# Fitting a minibinder to a stress responsive A/B barrel

The surface this binder covers is mostly helical, with a stretch of loop at one edge. Alanines, leucines and valines supply much of it, with asparagine, lysine and glutamine among the polar interruptions. It belongs to a stress responsive A/B barrel domain protein from Pseudomonadota.

The target sequence: MIEHCVFIRFQDDVVPEKCLQLVQAFEDLQGQMDGLVSISAGHNTPFEAKSHGFEYGFIARFTSNKALLAYQADPRHQVLGAALVAHAQGGLDGIFVFDLAHS

The starting minibinder, 77 residues long: SEEDYEELERLVEKYEKEMREIAKNGGEKAENLVRWFVSQLRNMIAMANEDVDFEDVPEFMEESAENFAKILKELMQ

Modelled complex:
């Protein structure tokens, strides 16, 4: 199992409603791809103030590396990802990815 | 093998060149999109070994490149 964790530091002029909309759009991929178990999108609940500006994101669960790879290549993912890059602070610098492999 | 990795890296360089031609004169926005695309191709290389055969990766790269070229052309309008 792989938890594909994607968190975004959006540009300062992107309002909270838009930030949430951009990450929640990834939930539309749920049930659309083999090996994509779930996608959950949301915002940080800033209890510890340790997010470093990465206040929005999603976690997508995959059964395998092949499923994650197919997701990355899918045109629906690429459209959604391009929108994140366009609104992220500093482009790629505003996108944090952590891929957690577990049993 | 090292030869398999070298082939995949050559494909990354090939597709990067194609995307940069589409995105020429697009400024920082186009540069960020191309860098993002390249990072995704490199992630595909990193995922190879256990669940994904190296021989399957070129097909995923080609599919990704075809789809991204369409997105990039539309955004460059």
């Amino acid at each position: 199992m792989i938890e594909h964790c994607v968190f975004i530091r959006f540009q300062d002029d992107v309002v909270p409603e838009k930030c949430l909309q951009l990450v929640q759009a990834f939930e539309d991929l749920q049930g659309q791809m083999d090996g994509l178990v779930s996608i959950s999108a949301g915002h940080n609940t800033p209890f510890e103030a340790k997010s470093h500006g990465f206040e929005y994101g999603f976690i997508a669960r995959f059964t395998s590396n092949k499923a994650l790879l197919a997701y990355q290549a899918d045109p629906r993912h690429q459209v959604l990802g391009a929108a994140l890059v366009a609104h992220a602070q500093g482009g790629l610098d505003g996108i944090f990815v952590f891929d957690l492999a577990h049993s | 093998s090292e030869e398999d990795y070298e082939e995949l890296e050559r494909l990354v360089e090939k597709y990067e060149k194609e995307m940069r031609e589409i995105a020429k004169n697009g400024g920082e926005k186009a540069e960020n999109l191309v860098r993002w695309f390249v990072s995704q191709l490199r992630n595909m290389i990193a995922m190879a070994n256990e669940d994904v055969d190296f021989e399957d990766v070129p097909e995923f790269m080609e599919e990704s490149a075809e789809n991204f070229a369409k997105i990039l052309k539309e955004l460059m309008q």

The binder meets this surface with its second and third helices and the loop between them. Every structure and every change in binding described here is computed by a prediction model, with nothing measured at the bench. Each round makes one or more swaps in the incumbent, the best design so far.

## 1. What does D51T + V52D do to the starting design?

The pair is strongly disfavored by the calculation. Binder D51, at the end of helix 2, hydrogen-bonds to the backbone of target N65; threonine keeps the contact but loses the bond. In the loop, V52 rests against target N65, K66 and L69, while aspartate finds no steady partner.

Binder D53 gains a salt bridge to target K66, apparently too little compensation. Either swap could be responsible, and neither is kept.

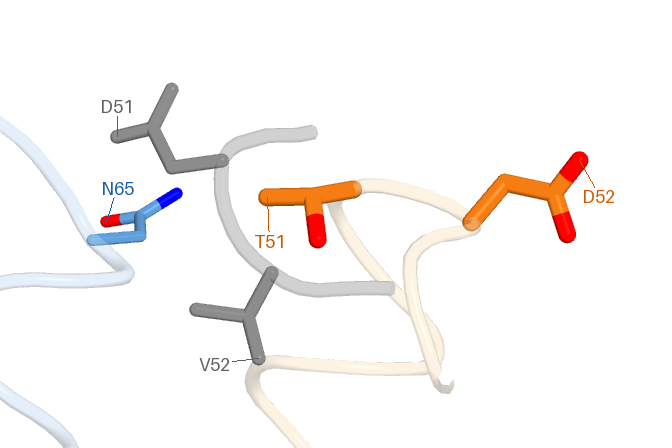
D51T + V52D near target N65, with the old binder laid onto the new pose, old side chains in gray, new ones in orange and target residues in blue. In every panel, a dashed line is a polar contact in that particular model; the discussion ignores those that don't recur across predictions.

## 2. How does N32L + I71V fare?

It comes out ahead in the prediction and becomes the incumbent. On helix 2, N32 touches only target G91, whereas leucine also reaches V85 and L92. On helix 3, valine keeps the contacts I71 makes with target Q78 and V79. Binder Q40 gains a hydrogen bond to Q78 as S64 loses one.

A nonpolar side chain among nonpolar neighbors is a plausible source of the gain, though the leucine is not tested alone.

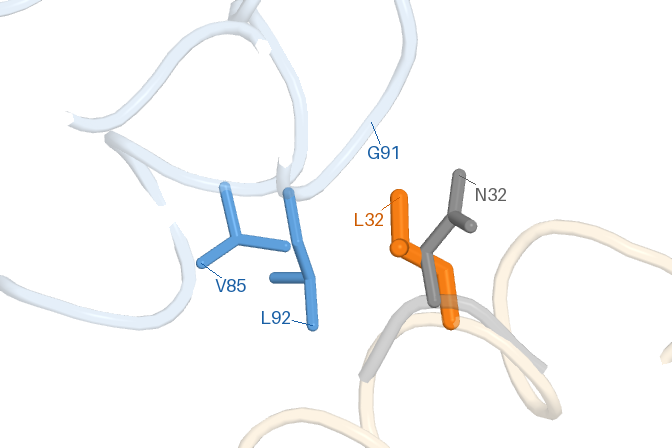
N32L beside target V85, G91 and L92.

## 3. What happens with E63V?

This swap comes out behind and is dropped. Glutamate and valine both lie against target A73 from helix 3, and binder F68 gains a contact with target Q78. The contacts do not explain the loss.

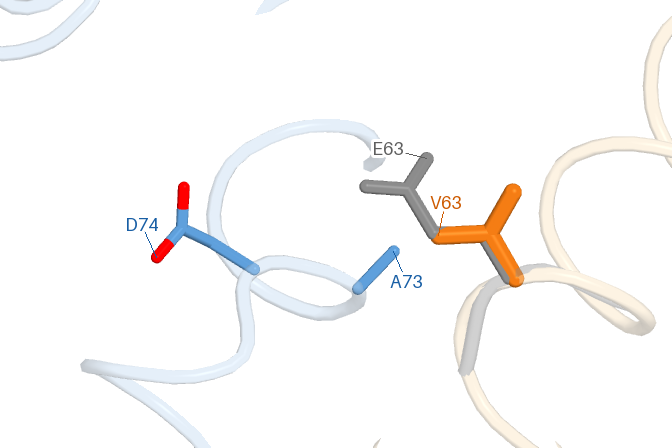
E63V with target A73 and D74.

## 4. Where does E63R + F68Y land?

It lands far behind the incumbent in the prediction. Arginine gives up the contact E63 has with target A73. Further along helix 3, tyrosine settles against target Q78, which F68 only grazes, and the hydrogen bond to Q78 passes from binder Q40 back to S64.

Both replacements for E63 remove a negative charge, which may matter, but here the tyrosine could equally be at fault.

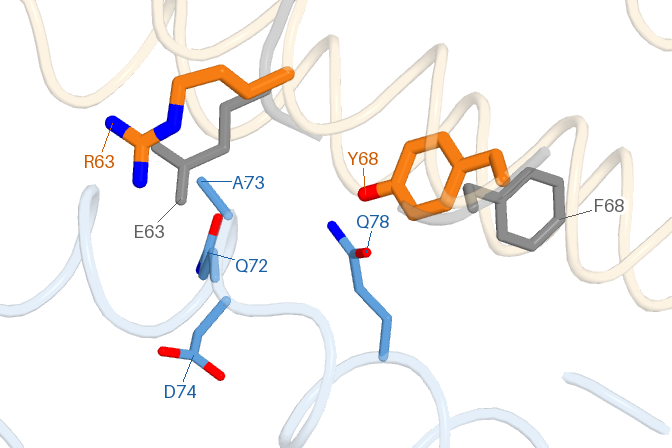
E63R + F68Y with target Q72, A73, D74 and Q78.

## 5. Does F68M make a difference?

The calculation puts it about level, so the incumbent stays. Methionine, like phenylalanine, only brushes target Q78. The position does not seem to need an aromatic ring when a flexible nonpolar chain stands in.

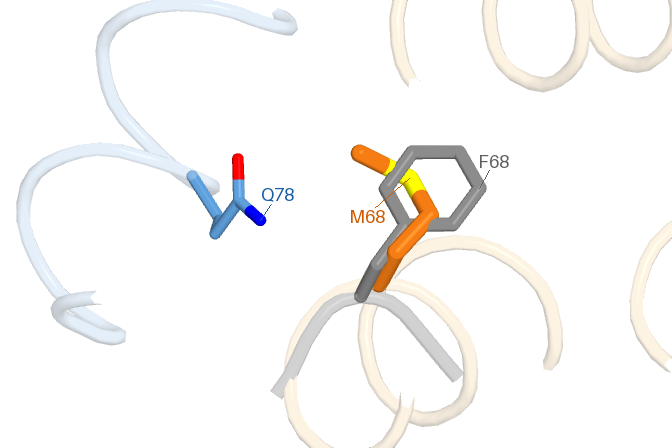
F68M next to target Q78.

## 6. What comes of L32W + M47V?

The calculation disfavors these helix 2 swaps. Tryptophan lies on target G90 and G91, abandoning the leucine's contacts with V85 and L92. Valine at 47 keeps target L69 but trades L68 for N65.

Each swap thus gives up hydrophobic contact, which may outweigh a new hydrogen bond from binder K29 to the backbone of target A86. Neither goes forward.

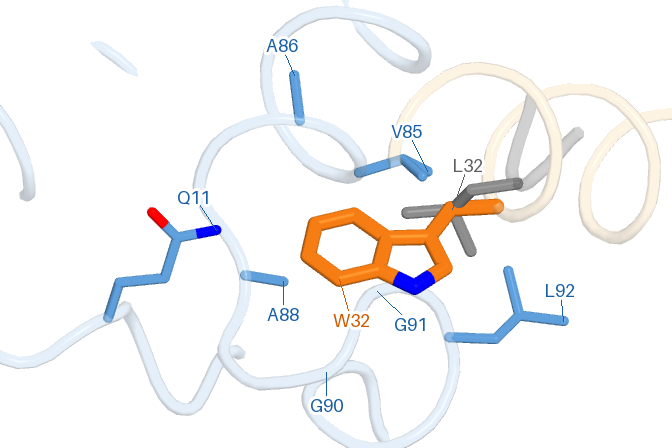
L32W among target residues including V85, A86, G90, G91 and L92.

## 7. How does S64V compare?

It is favored by the calculation and joins the incumbent. Serine and valine both touch target A73 from helix 3, but the serine has had no hydrogen bond to target Q78 since round 2. A nonpolar side chain probably suits the alanine's methyl group better than a hydroxyl does.

Distant contacts shift too. Binder K29 meets target A86, M47 regains target N65, and D51 gains a hydrogen bond to that asparagine. Binder L32 loses target V85 and L92, so those contacts appear dispensable here.

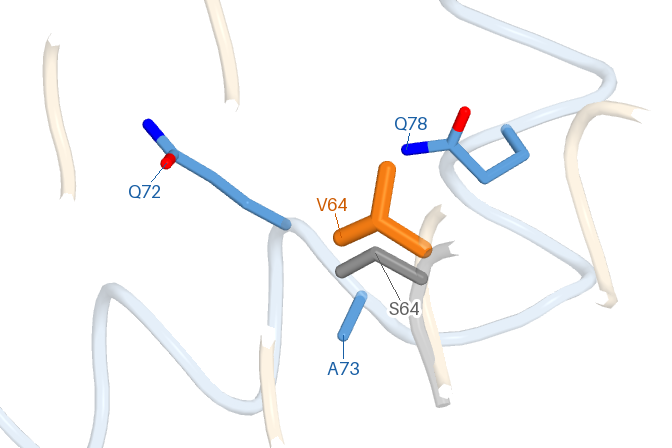
S64V with target Q72, A73 and Q78.

## 8. What is the effect of F60N + V64G?

The pair comes out behind the new incumbent. On helix 3, F60 spans target K66, L69 and A70, while asparagine reaches only L69. Glycine at 64 barely meets target A73 and Q78, and binder V52 loses target L69.

Thinner nonpolar coverage is a likely cause, and glycine may also loosen the helix. The two swaps cannot be judged separately.

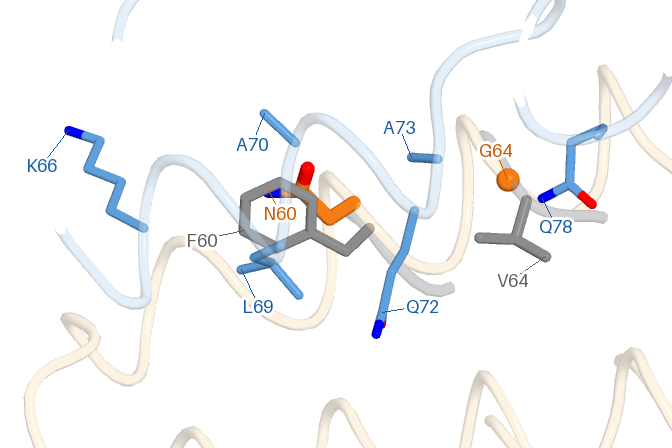
F60N + V64G facing target K66, L69, A70, Q72, A73 and Q78.

## 9. What does the calculation make of L33A?

It strongly disfavors the swap. From helix 2, L33 sits against target A82 and V85, whereas alanine makes no lasting contact. Binder K29 also loses target A86. A lone methyl group seems too short to reach this nonpolar patch.

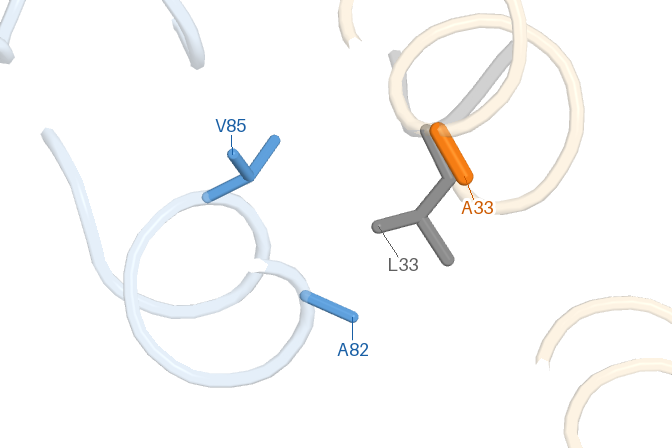
L33A opposite target A82 and V85.

## 10. How does D56G + F68Y turn out?

It comes out far behind in the prediction. In the incumbent, D56 on helix 3 forms a salt bridge with target K66, and F68 skims target Q78. The model cannot place the variant with confidence, so its contacts are unknown.

Removing the charge could be costly. F68Y has now appeared in two heavily disfavored pairs, which casts suspicion on it without isolating it.

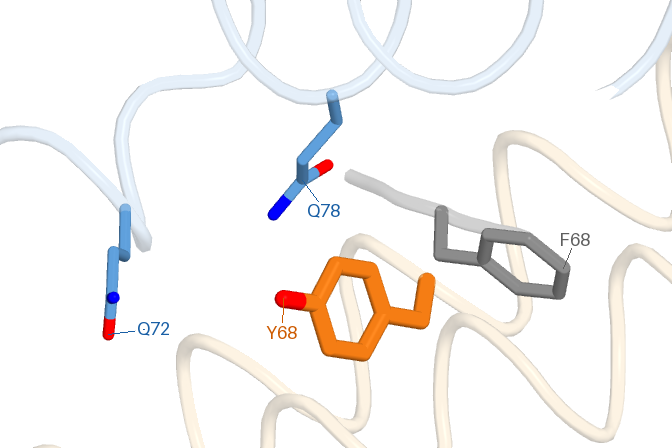
F68Y near target Q72 and Q78.

## 11. Does R35Y shift the prediction?

The result is roughly a tie, and the swap is not kept. On helix 2, R35 hardly reaches target L92, while tyrosine lies against it. An added contact does not always improve predicted binding.

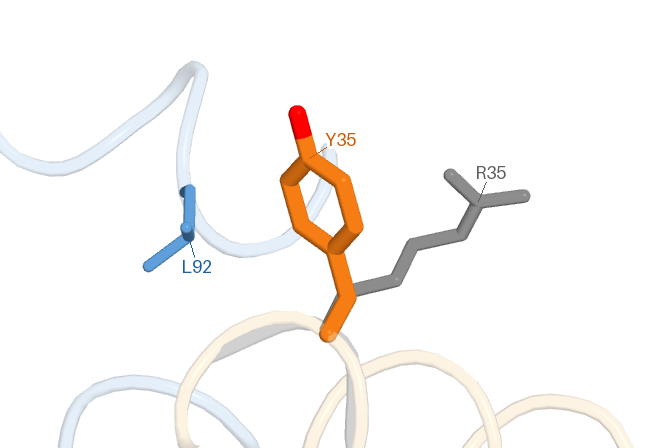
R35Y beside target L92.

## 12. What about L33K?

Lysine is disfavored by the calculation. It keeps the leucine's contact with target A82 but loses V85, and binder K29 again parts from target A86.

The setback is smaller than with alanine. Lysine's hydrocarbon stem may partly stand in for leucine, even though its charged tip is a poor match for the patch.

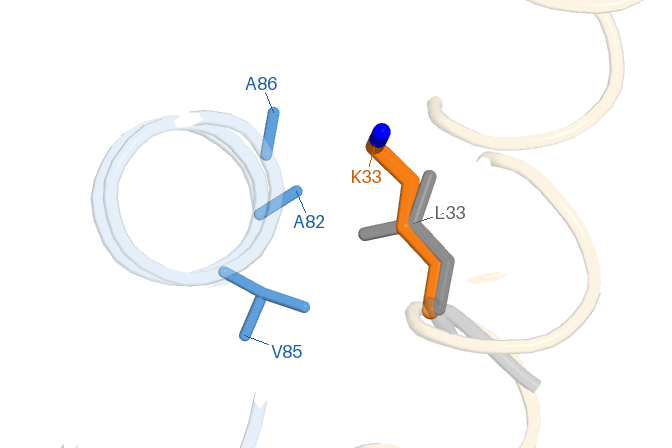
L33K with target A82, V85 and A86.

## 13. Where does V52R + N67K stand?

The prediction puts it far behind. Binder V52 normally touches target N65, K66 and L69. On helix 3, N67 hydrogen-bonds to the backbone of target A73 and rests against P75 and Q78.

No reliable pose emerges for the variant. Arginine might repel target K66, and lysine might be too long to keep the backbone bond, but both ideas are conjecture.

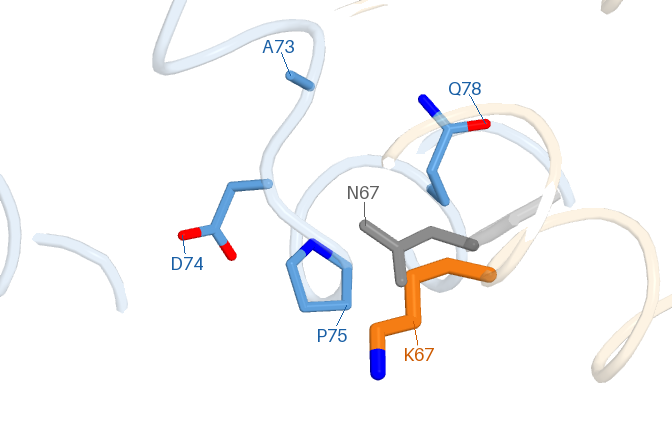
N67K near target A73, D74, P75 and Q78.

## 14. What follows from N67F?

The swap is heavily disfavored, and again the binder's placement is uncertain. This time position 67 changes alone. A phenylalanine side chain cannot replace the asparagine's hydrogen bond to the backbone of target A73, and its bulk may fit poorly beside P75 and Q78. A need for a compact polar residue would fit the previous round too.

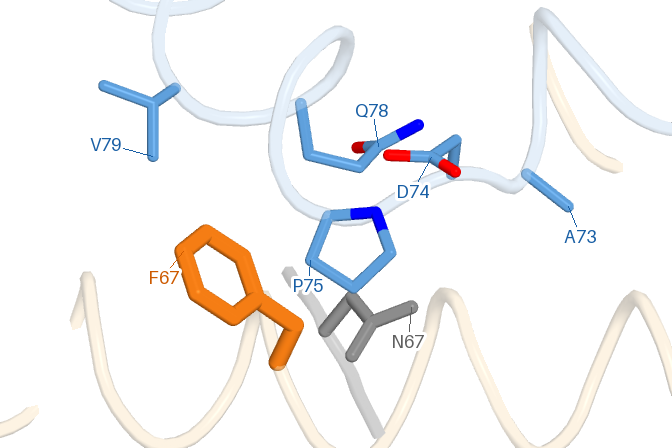
N67F with target A73, D74, P75, Q78 and V79.

## 15. How does the design respond to W36N?

It falls far behind in the prediction. From helix 2, W36 spreads over target Q78, G81, A82, V85 and L92; asparagine retains only V85 and L92. Binder D51 also loses its hydrogen bond to target N65.

The target's small G81 and A82 probably leave a shallow hollow that a broad ring can cover and a short amide cannot.

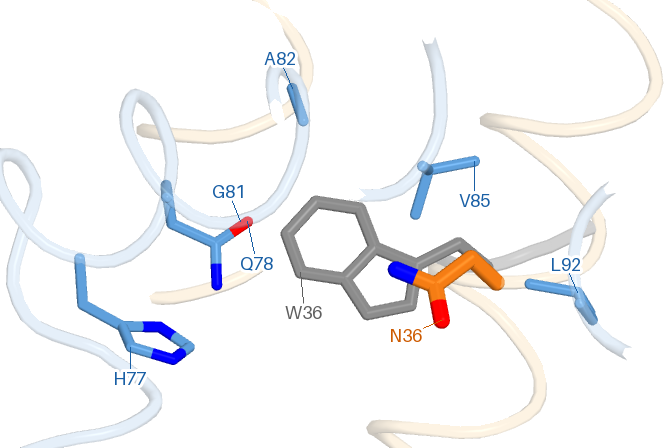
W36N with target H77, Q78, G81, A82, V85 and L92.

## 16. What does F68W bring?

The calculation strongly disfavors it. Tryptophan presses against target Q78 and A82, where phenylalanine scarcely meets Q78. However, binder N67 and V71 both lose Q78, and K29 loses target A86.

The larger ring may displace its neighbors. That reading fits the tolerated methionine and, more tentatively, the disfavored pairs containing tyrosine.

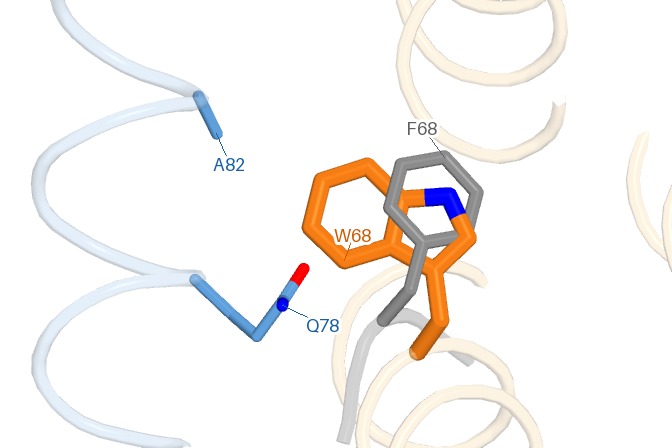
F68W beside target Q78 and A82.

## 17. How does V52I do?

It comes out about even, leaving the incumbent in place. Isoleucine keeps the loop's contacts with target N65 and L69 but loses K66. Either branched nonpolar residue seems to serve.

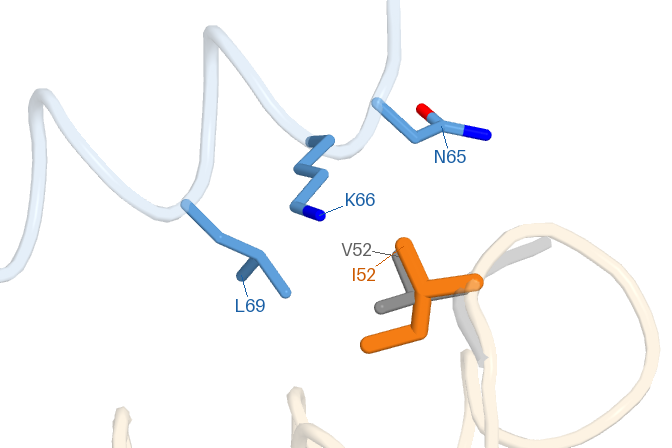
V52I with target N65, K66 and L69.

## What this target wants from a binder

The best design is the one from round 7, carrying N32L + S64V + I71V. It comes out far ahead of the start in the prediction, and its interface is modelled with confidence.

Its sequence: SEEDYEELERLVEKYEKEMREIAKNGGEKAELLVRWFVSQLRNMIAMANEDVDFEDVPEFMEEVAENFAKVLKELMQ

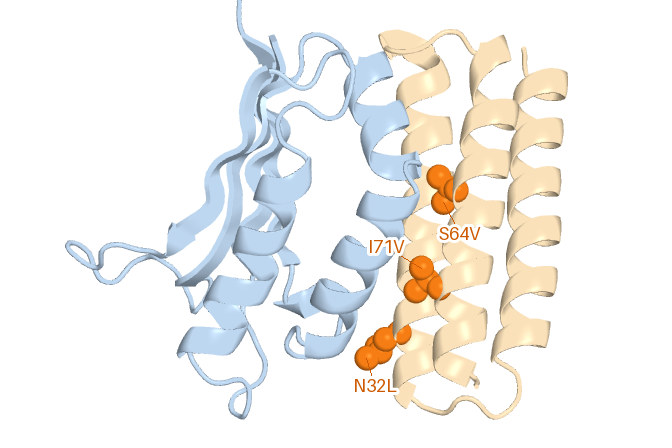
The final complex, with the target in pale blue, the binder in pale orange and side chains that differ from the start as orange spheres.

On the binder's helix 2, the predictions favor a broad ring at 36 over target G81 and A82, and a sizeable nonpolar residue at 33 against target A82 and V85. On helix 3, they favor valine over serine at 64 beside target A73, and asparagine at 67 to bond with that alanine's backbone. Glutamate is preferred to valine at 63, for unclear reasons.

Paired swaps give weaker support for binder L32 and V71, for nonpolar M47, V52 and F60 around target L69, and for aspartates at 51 and 56 facing target N65 and K66.

The calculation disfavors shrinking L33 or W36, placing a charge at 33, putting a ring at 67, or enlarging F68 to tryptophan. Overall, it favors nonpolar coverage with well-placed polar partners, and side chains that leave room for their neighbors' contacts.